# Fitting an antibody to the helices of a DinB family protein

The site on this bacterial DinB family protein posed a problem of mixed chemistry. Its helices displayed nonpolar side chains, which favor burial, among histidines and glutamates, which are costly to take out of water without a polar partner. An antibody Fv had to accommodate both.

Target sequence: MQTISASINPTFKTLIDELRDTCLETVKLINQMEIEHLTEDQMEEILGELSVSVMHLQMHAGFVKEEIDKED

Starting Fv: VH: QVQLQESGPELVKPGASVKISCKASGYDFTSSYLSWVKQSNGKSLEWIGIIQFLSDSANYNQKFKGKATLTVDQASSTAYMQLNSLTSEDSAVYYCVRDEDLLEYLDYWGQGTTLTVSS VL: DIVLTQSPSSIYASLGERVTLTCKASQDIRKYVNWFQQKPGKSPKTLIYRTSNLFDGVPSRFSGGGSGQDYSLTISSLEFEDIGIYYCLQTYSDPPTFGGGTRLEIK

Structure prediction before any mutation:
């Protein structure tokens, strides 16, 4: 039986990096919603970006979970 | 040059399954996605799902869950779509499409695979 | 699902004419609109992403615009190679959805 490296495999690392980036973008957009004196147009733009960011987050979370579930 | 080469036309009976292939070449697959699109009656387009080439992980349009299964063979740079329990409503042209940034840049389309389901 | 309505279903126009194709969404899609061209007998080709950005190699006679629920693709001077079907796609909401297409013919 061959010892498996403790490091994260390259595929999983890529998926985790993509998930992290999406999480950071989502948090950034949430923080932008809290800025004082936003115009109605500015708030609508932030919500639009947030809606897409959340959709991407859902997909990336799914990819990561499936990769985790492949481990025996 | 980016190329997406799909498998040839299929003529199948109702109730059967079919597996369509899409061989990718000419680009780096590590951060790339592949979408599948159904074109019915030479006109109506529907998004089926998206698969991440590196991870073999897919996200589906709920309409096609159970109908379609998306996979990849990384070694051959080939994506597959299996369609199950075929009916005449599954008769269509099926495209694979490269997606550079998760539904942002659907930039290169395969030539299409014609599926005919006949009784 | 977000419905994209492209009307009319067919446009007949003369060479050199300015042609505008429309895409109306059932809700605000925040400029997440792509446009594709499908020439007769060919697979679709991407023209425009995010409402107004031309893909590399797309002729400058094509332009896109709009906001909210109302989007358009304009061909400033129609050429005979432009015949085909044009589709819009929204990527704002899962699942992404296509319009029904507008067929462009030369008189």
């Amino acid at each position: 039986m061959q010892t498996i490296s403790a490091s994260i495999n390259p595929t999983f690392k890529t998926l985790i990096d993509e998930l992290r980036d999406t999480c950071l973008e989502t948090v950034k957009l949430i923080n932008q919603m809290e800025i004082e004196h936003l115009t109605e147009d500015q708030m609508e733009e932030i919500l639009g970006e947030l809606s897409v960011s959340v959709m991407h987050l859902q997909m990336h979370a799914g990819f990561v979970k499936e990769e985790i579930d492949k481990e025996d | 040059q980016v190329q997406l080469q799909e498998s040839g036309p299929e003529l199948v009976k109702p109730g059967a399954s079919v597996k369509i292939s899409c061989k990718a070449s000419g680009y780096d697959f590590t951060s790339s996605y592949l979408s599948w699109v159904k074109q019915s009656n030479g006109k109506s387009l529907e998004w089926i799902g998206i698969i991440q080439f590196l991870s073999d992980s897919a996200n589906y349009n709920q309409k096609f869950k159970g109908k379609a299964t998306l996979t990849v063979d990384q070694a051959s740079s080939t994506a597959y779509m299996q369609l199950n329990s075929l009916t005449s409503e599954d008769s269509a042209v099926y495209y694979c499409v490269r997606d550079e940034d998760l539904l942002e840049y659907l930039d290169y389309w395969g030539q299409g695979t014609t599926l005919t389901v006949s009784s | 699902d977000i419905v994209l309505t492209q009307s009319p279903s067919s446009i007949y126009a003369s060479l050199g004419e300015r042609v505008t194709l429309t895409c109306k969404a059932s809700q605000d899609i925040r400029k997440y609109v792509n446009w594709f061209q499908q020439k007769p007998g060919k697979s679709p080709k991407t023209l425009i992403y995010r409402t107004s950005n031309l893909f590399d190699g797309v002729p400058s006679r094509f332009s896109g615009g709009g906001s909210g629920q109302d989007y358009s693709l304009t061909i400033s001077s129609l050429e005979f190679e432009d015949i085909g079907i044009y589709y819009c796609l929204q990527t704002y909401s899962d699942p992404p959805t296509f319009g029904g297409g507008t067929r462009l013919e030369i008189k």

Every structure and binding outcome here was computed from models rather than measured. Antibody residues carry H: for the heavy chain or L: for the light chain, target residues have no prefix, and numbering is sequential along each chain.

In the starting model, CDR-H1 and CDR-H2 reached T11, T14, L15, E18, M59, F63 and K70, while CDR-H3 lay against H56, M59 and H60. The light chain covered the stretch from E44 to M55. Each design was built on the best sequence found up to that point, called the parent sequence.

## 1. H:L54V, L:T91L and L:Y92F

This design was predicted to bind more strongly than the starting Fv. In CDR-H2, the shorter H:V54 kept T11 but lost T14. In CDR-L3, L:F92 stayed on G48 and V52 but left S51, while L:L91 only grazed M55, as threonine had. H:L103 and L:D94 both gained contact with M59. Better burial of that methionine may have helped, though no substitution could be credited alone. All three entered the parent sequence.

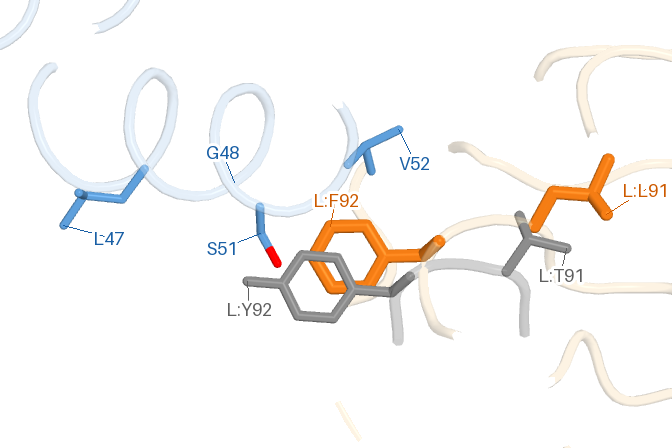
L:Y92F and L:T91L near target L47, G48, S51 and V52, with old side chains in gray, new ones in orange and target residues in blue. Only one of the repeated predictions is pictured each time, with dashes for its possible hydrogen bonds; the text follows the consensus of the predictions, so the two can differ.

## 2. H:L103A

H:L103A reduced predicted binding relative to the parent sequence. The CDR-H3 leucine had rested on M59, and with alanine the complex could not be modeled reliably. A methyl group was probably too short to cover the methionine. Leucine stayed.

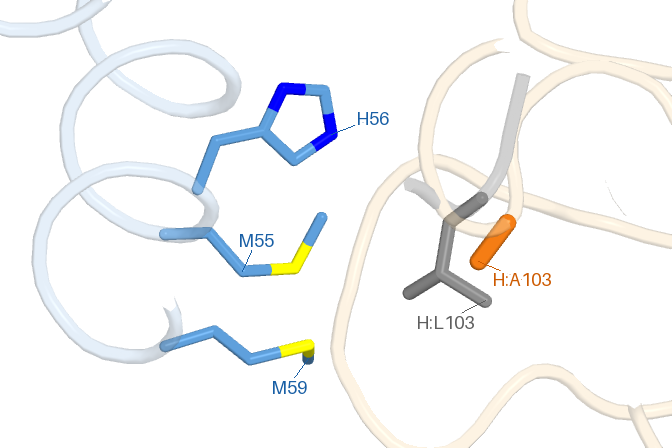
H:L103A near target M55, H56 and M59.

## 3. H:Y33R, L:Y32R and L:S93D

The modeled grip of this design was about as tight as before. In CDR-H1, H:R33 replaced tyrosine's hydrogen bond to E18 with a salt bridge but lost the packing on F63. In CDR-L1, L:R32 kept V52 and paired with E49. Position L:93 remained at the fringe of M55. Exposed charge pairs often gain little over solvation by water, which may explain the even result. None was kept.

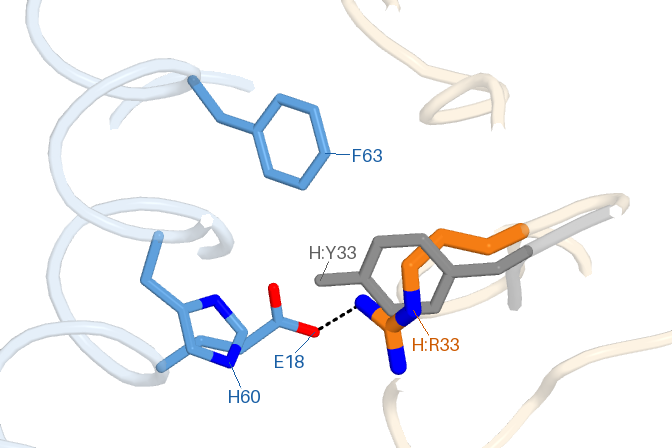
H:Y33R near target E18, H60 and F63.

## 4. H:S55K and H:L102V

This pair made a far weaker predicted binder than the parent sequence. H:S55 had touched L15 and bonded to K70 through a backbone hydrogen bond. H:L102 had a similar bond to H56 and lay against H56, M59, H60 and F63. No dependable complex emerged for the variant. Lysine near K70 could be repulsive, and valine could underfill the leucine's site, but these effects were not separable. Both were discarded.

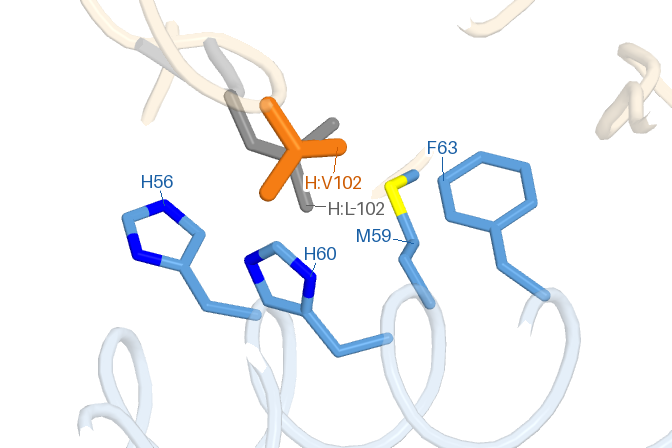
H:L102V near target H56, M59, H60 and F63.

## 5. H:L103E

Predicted binding fell with H:L103E. Glutamate still reached M59, as leucine had, but L:D94 lost its contact there. Reach alone was apparently insufficient, probably because a methionine offers nothing to compensate a carboxylate for lost water. The parent sequence stood.

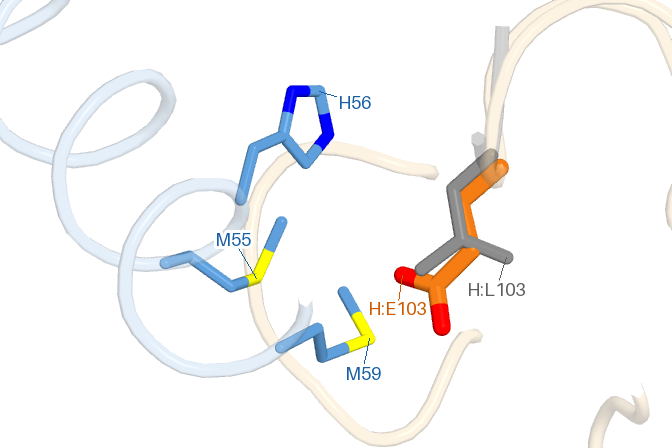
H:L103E near target M55, H56 and M59.

## 6. L:Y32S

The expected grip loosened with L:Y32S. Tyrosine had covered V52, and the serine variant could not be placed on the target with confidence. Since arginine had also covered V52 in the neutral design 3, this position plausibly needed length more than a ring. Tyrosine was retained.

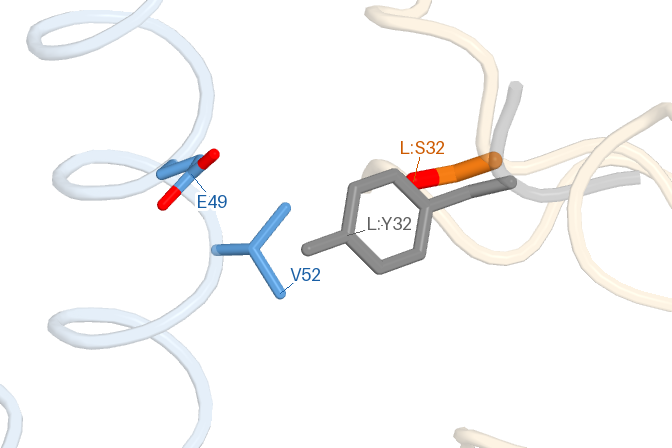
L:Y32S near target E49 and V52.

## 7. H:S55L

The binder with H:S55L was predicted to be weaker than the parent sequence. Leucine kept serine's contact with L15 and the backbone bond to K70, and it also reached T11 and E67. Elsewhere, L:R30 gained a salt bridge to E45. These additions did not explain the decline, although crowding of CDR-H2 or shielding of the charged E67 was possible. The substitution was dropped.

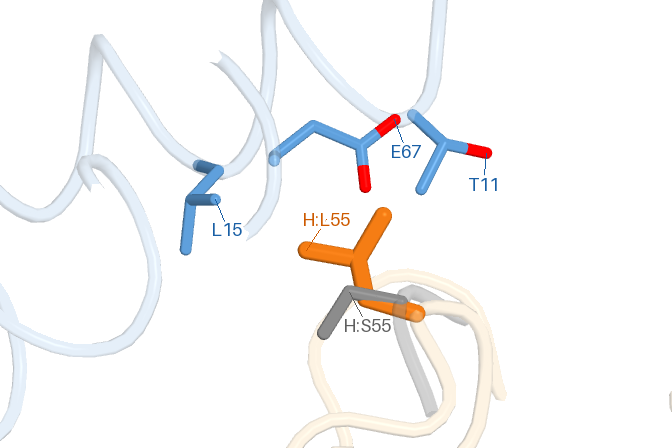
H:S55L near target T11, L15 and E67.

## 8. L:D94S

L:D94S did essentially nothing to predicted binding. Aspartate in CDR-L3 had touched M55 and M59, whereas serine touched only M55. Neither the charge nor this particular contact with M59 seemed to contribute much. The parent sequence kept aspartate.

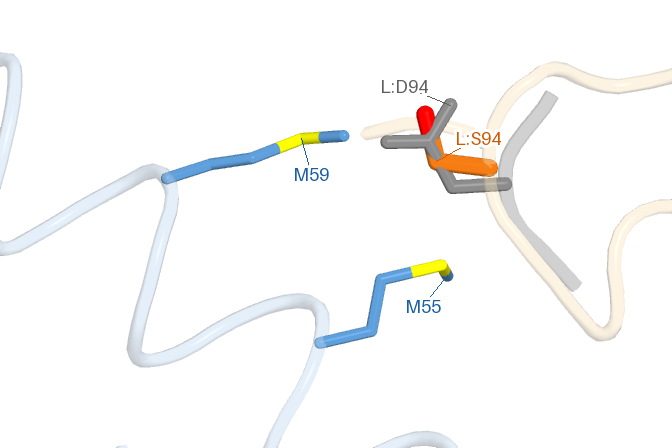
L:D94S near target M55 and M59.

## 9. H:S55A

With H:S55A, the modeled grip was tighter than before. Alanine preserved both the L15 contact and the K70 hydrogen bond, which used the backbone and needed no hydroxyl. L:F92 gained S51, while H:V54 lost T11. Considered beside the leucine result, this suggested a tight spot by L15 that suited a small nonpolar group. H:A55 joined the parent sequence.

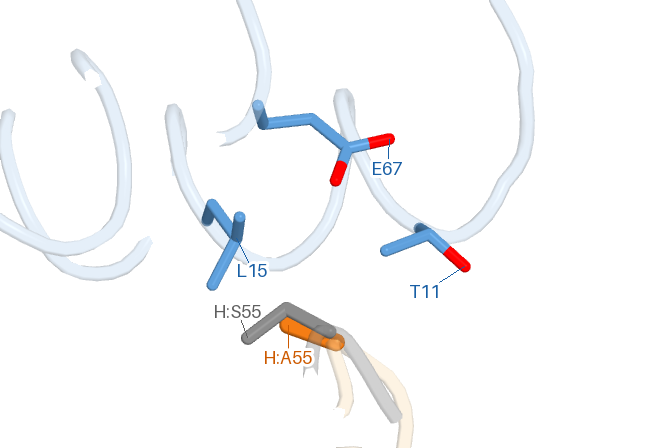
H:S55A near target T11, L15 and E67.

## 10. H:A58V and H:N59R

This CDR-H2 pair was predicted to bind far more weakly than the parent sequence. Position H:58 still only brushed F63 and E66, and arginine lay on M59 as asparagine had. Farther away, H:S31 lost a hydrogen bond to E18, and L:R30 lost its packing on E44. The added bulk may have shifted the whole Fv, but neither substitution was tested alone. Neither was kept.

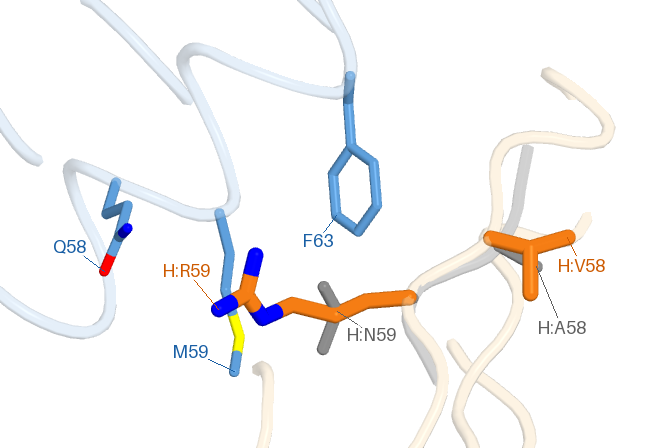
H:N59R and H:A58V near target Q58, M59 and F63.

## 11. H:Y33P and H:L103F

Together, these substitutions sharply reduced predicted binding. H:Y33 had bonded to E18 and leaned on F63, and H:L103 had covered M59. The variant's placement was too uncertain to interpret. Proline removes both hydroxyl and ring and constrains the backbone, while phenylalanine may fit poorly in a leucine's space. Either could have been responsible, and the parent sequence was unchanged.

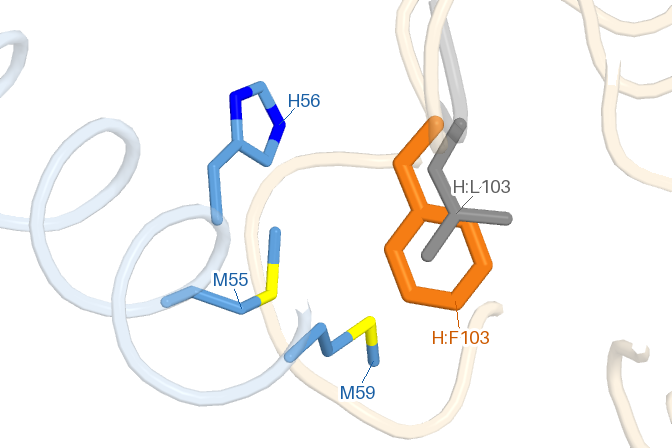
H:L103F near target M55, H56 and M59.

## 12. L:R30H

The computed grip tightened with L:R30H. The CDR-L1 arginine had packed on E44 and G48 and bonded to the backbone of E44. Histidine kept only G48, but nearby L:Y32 now packed against E49 and hydrogen-bonded to it. Glycine leaves the helix surface open, so a shorter residue may have let the loop settle more comfortably. L:H30 was carried forward.

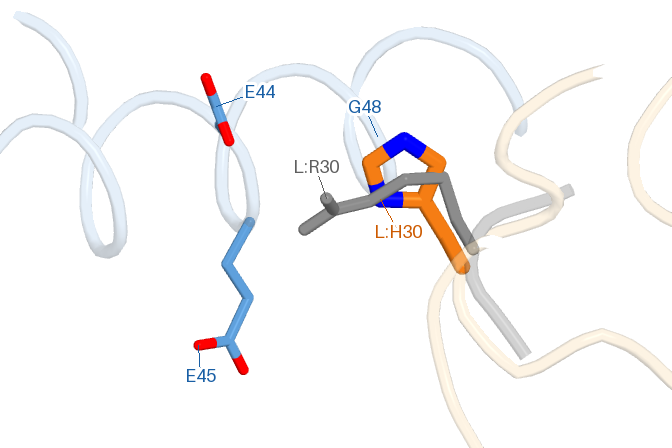
L:R30H near target E44, E45 and G48.

## 13. L:F92Q

L:F92Q gave a weaker predicted binder than the parent sequence. Phenylalanine had spanned G48, S51 and V52. Glutamine hydrogen-bonded to S51 and kept V52 but uncovered G48, and L:Y32 lost its bond to E49. A flat ring probably suited the shallow surface over the glycine better than a flexible amide did. Phenylalanine remained.

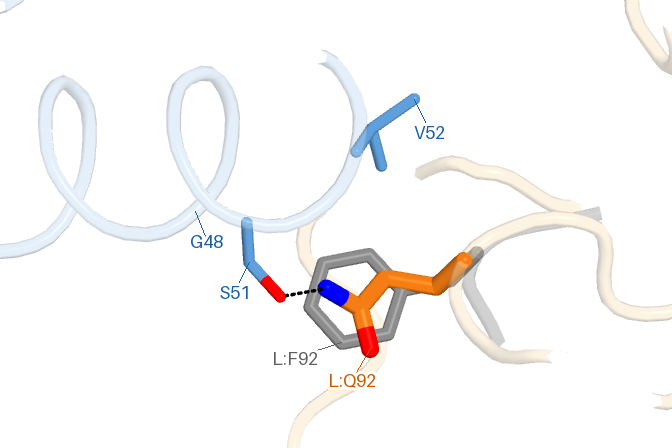
L:F92Q near target G48, S51 and V52.

## 14. H:E104T and L:H30T

This pair improved predicted binding. In CDR-H3, H:E104 had made no consistent contact, and threonine just grazed H56. L:T30 kept G48 and added E45. The gain came even though L:Y32 lost its bond to E49 and L:D28 approached the like-charged E44. Removing a negative charge near an acidic target may have helped, as may the compact residue at L:30, but their shares were unresolved. Both entered the parent sequence.

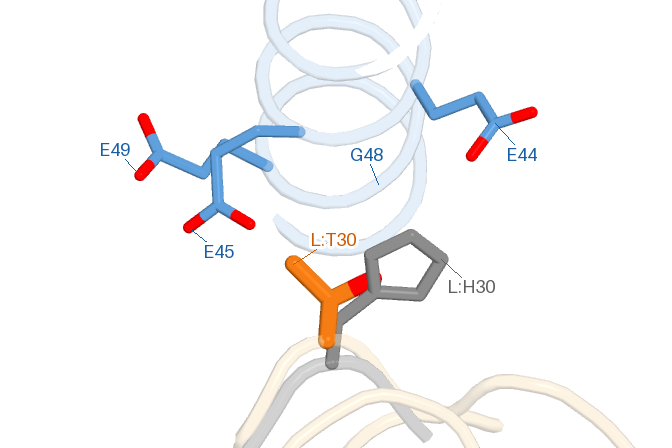
L:H30T near target E44, E45, G48 and E49.

## 15. H:L102P, H:L103A and L:F92Y

The modeled grip of this design was far looser than before. H:P102 kept the backbone bond to H56 and contact with M59 and H60, but no longer packed on H56. H:A103 barely reached H56 and M59, and H:N59 lost M59. L:Y92 kept the ring's contacts and added a hydrogen bond to S51, while L:Y32 regained its bond to E49. Thinner CDR-H3 packing probably outweighed these polar gains, consistent with design 2. All three were discarded.

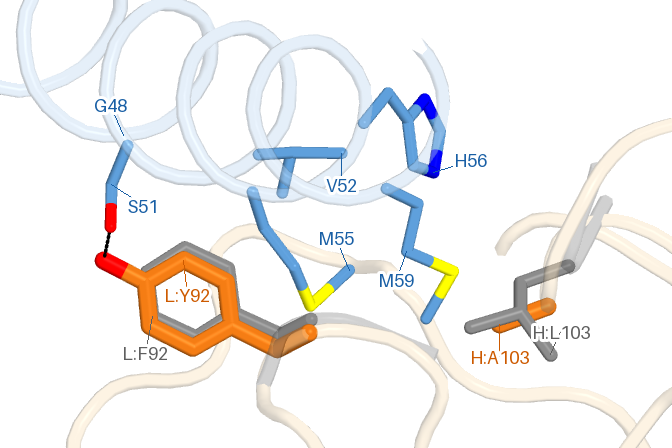
L:F92Y and H:L103A near target G48, S51, V52, M55, H56 and M59.

## 16. H:T30R

The binder with H:T30R was predicted to be comparable to the parent sequence. Both residues rested on T14 from CDR-H1, and arginine found no charged partner. This peripheral position seemed tolerant of size and charge. Threonine stayed.

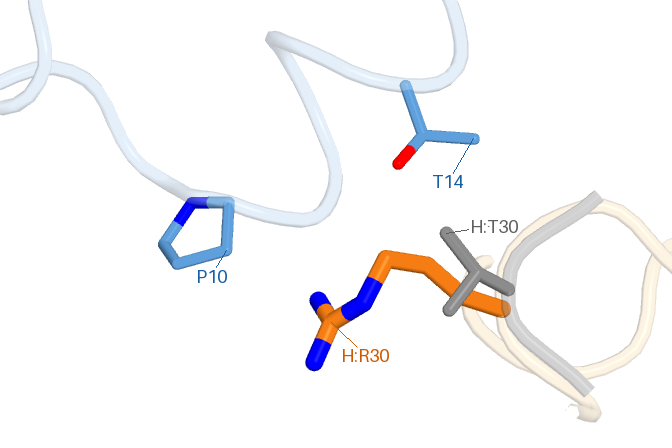
H:T30R near target P10 and T14.

## 17. H:L34M, H:Q52H and L:D94S

These substitutions left predicted binding essentially unchanged. Position H:34 had no stable target contact with either residue. In CDR-H2, H:H52 preserved glutamine's L15 contact and hydrogen bond to E18, adding packing on E18 and F63. L:S94 only skimmed M55 and M59, where aspartate had packed. Histidine appeared to be a workable stand-in for glutamine, though small opposing effects could have canceled. None was adopted.

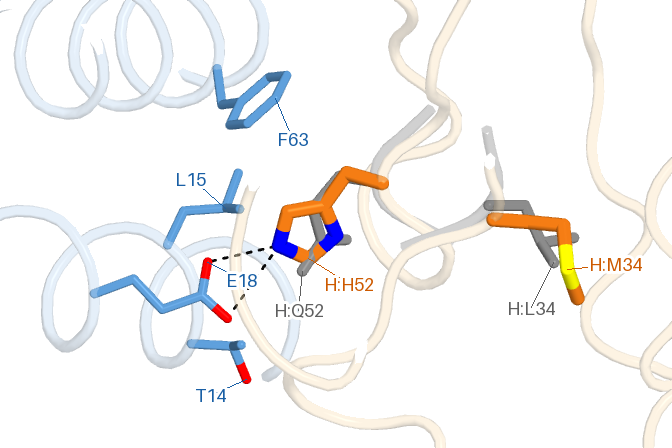
H:Q52H and H:L34M near target T14, L15, E18 and F63.

## 18. H:S57Y, H:L102R and L:L91F

The expected grip became far looser with this combination. H:S57 had touched F63 and bonded to E66, H:L102 had engaged H56, M59 and H60, and L:L91 had sat at the edge of V52 and M55. Modeling yielded no trustworthy arrangement. All three replacements were larger, and arginine brought charge to a site that leucine had filled, so crowding or charge burial was plausible. No single cause could be assigned, and the parent sequence stood.

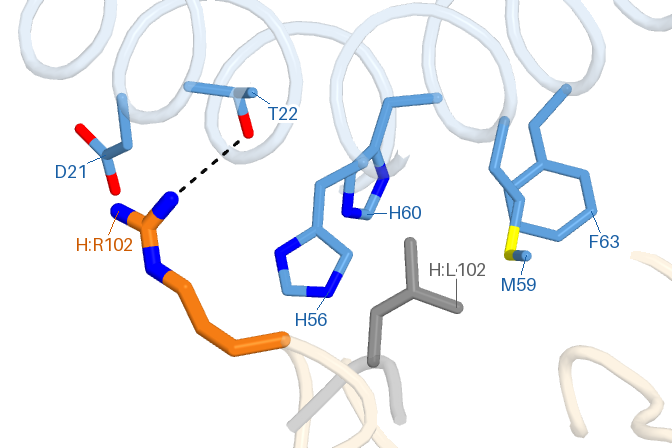
H:L102R near target D21, T22, H56, M59, H60 and F63.

## The resulting Fv

Design 14 was the best overall. It carried H:L54V, H:S55A, H:E104T, L:R30T, L:T91L and L:Y92F relative to the start. It was predicted to bind far more strongly than the starting Fv, and its interface was modeled with confidence.

Final Fv: VH: QVQLQESGPELVKPGASVKISCKASGYDFTSSYLSWVKQSNGKSLEWIGIIQFVADSANYNQKFKGKATLTVDQASSTAYMQLNSLTSEDSAVYYCVRDEDLLTYLDYWGQGTTLTVSS VL: DIVLTQSPSSIYASLGERVTLTCKASQDITKYVNWFQQKPGKSPKTLIYRTSNLFDGVPSRFSGGGSGQDYSLTISSLEFEDIGIYYCLQLFSDPPTFGGGTRLEIK

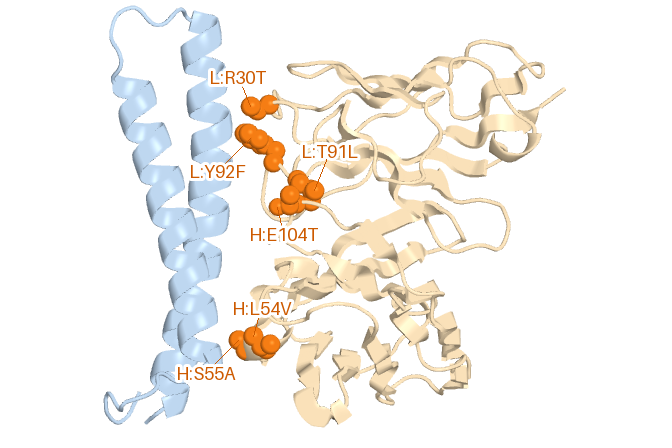
The final complex, with the target in pale blue, the binder in pale orange and side chains that differ from the start as orange spheres.

## What this target wants from a binder

The predictions favored leucines at H:102 and H:103 over the patch formed by H56, M59 and H60. At H:103, both alanine and glutamate were unfavorable on their own. Every design that altered H:102 fared far worse, although each included other substitutions.

Around G48, S51 and V52, the models favored phenylalanine at L:92, a large residue such as tyrosine at L:32, and a shorter residue than arginine at L:30. Beside L15, they preferred alanine at H:55 to serine or leucine, leaving the backbone to bond with K70.

The final model's polar contacts included H:S31, H:Y33 and H:Q52 with E18, H:S57 with E66, and L:R50 with E49, though their individual value was not isolated. H:30 and L:94 tolerated the replacements tried.

The predictions argued against shrinking the side chains that covered M59 and V52, putting a carboxylate at H:103, or adding bulk at H:55 and, less certainly, H:57 to H:59. Designs that added salt bridges or hydrogen bonds while giving up nonpolar packing brought no predicted gain.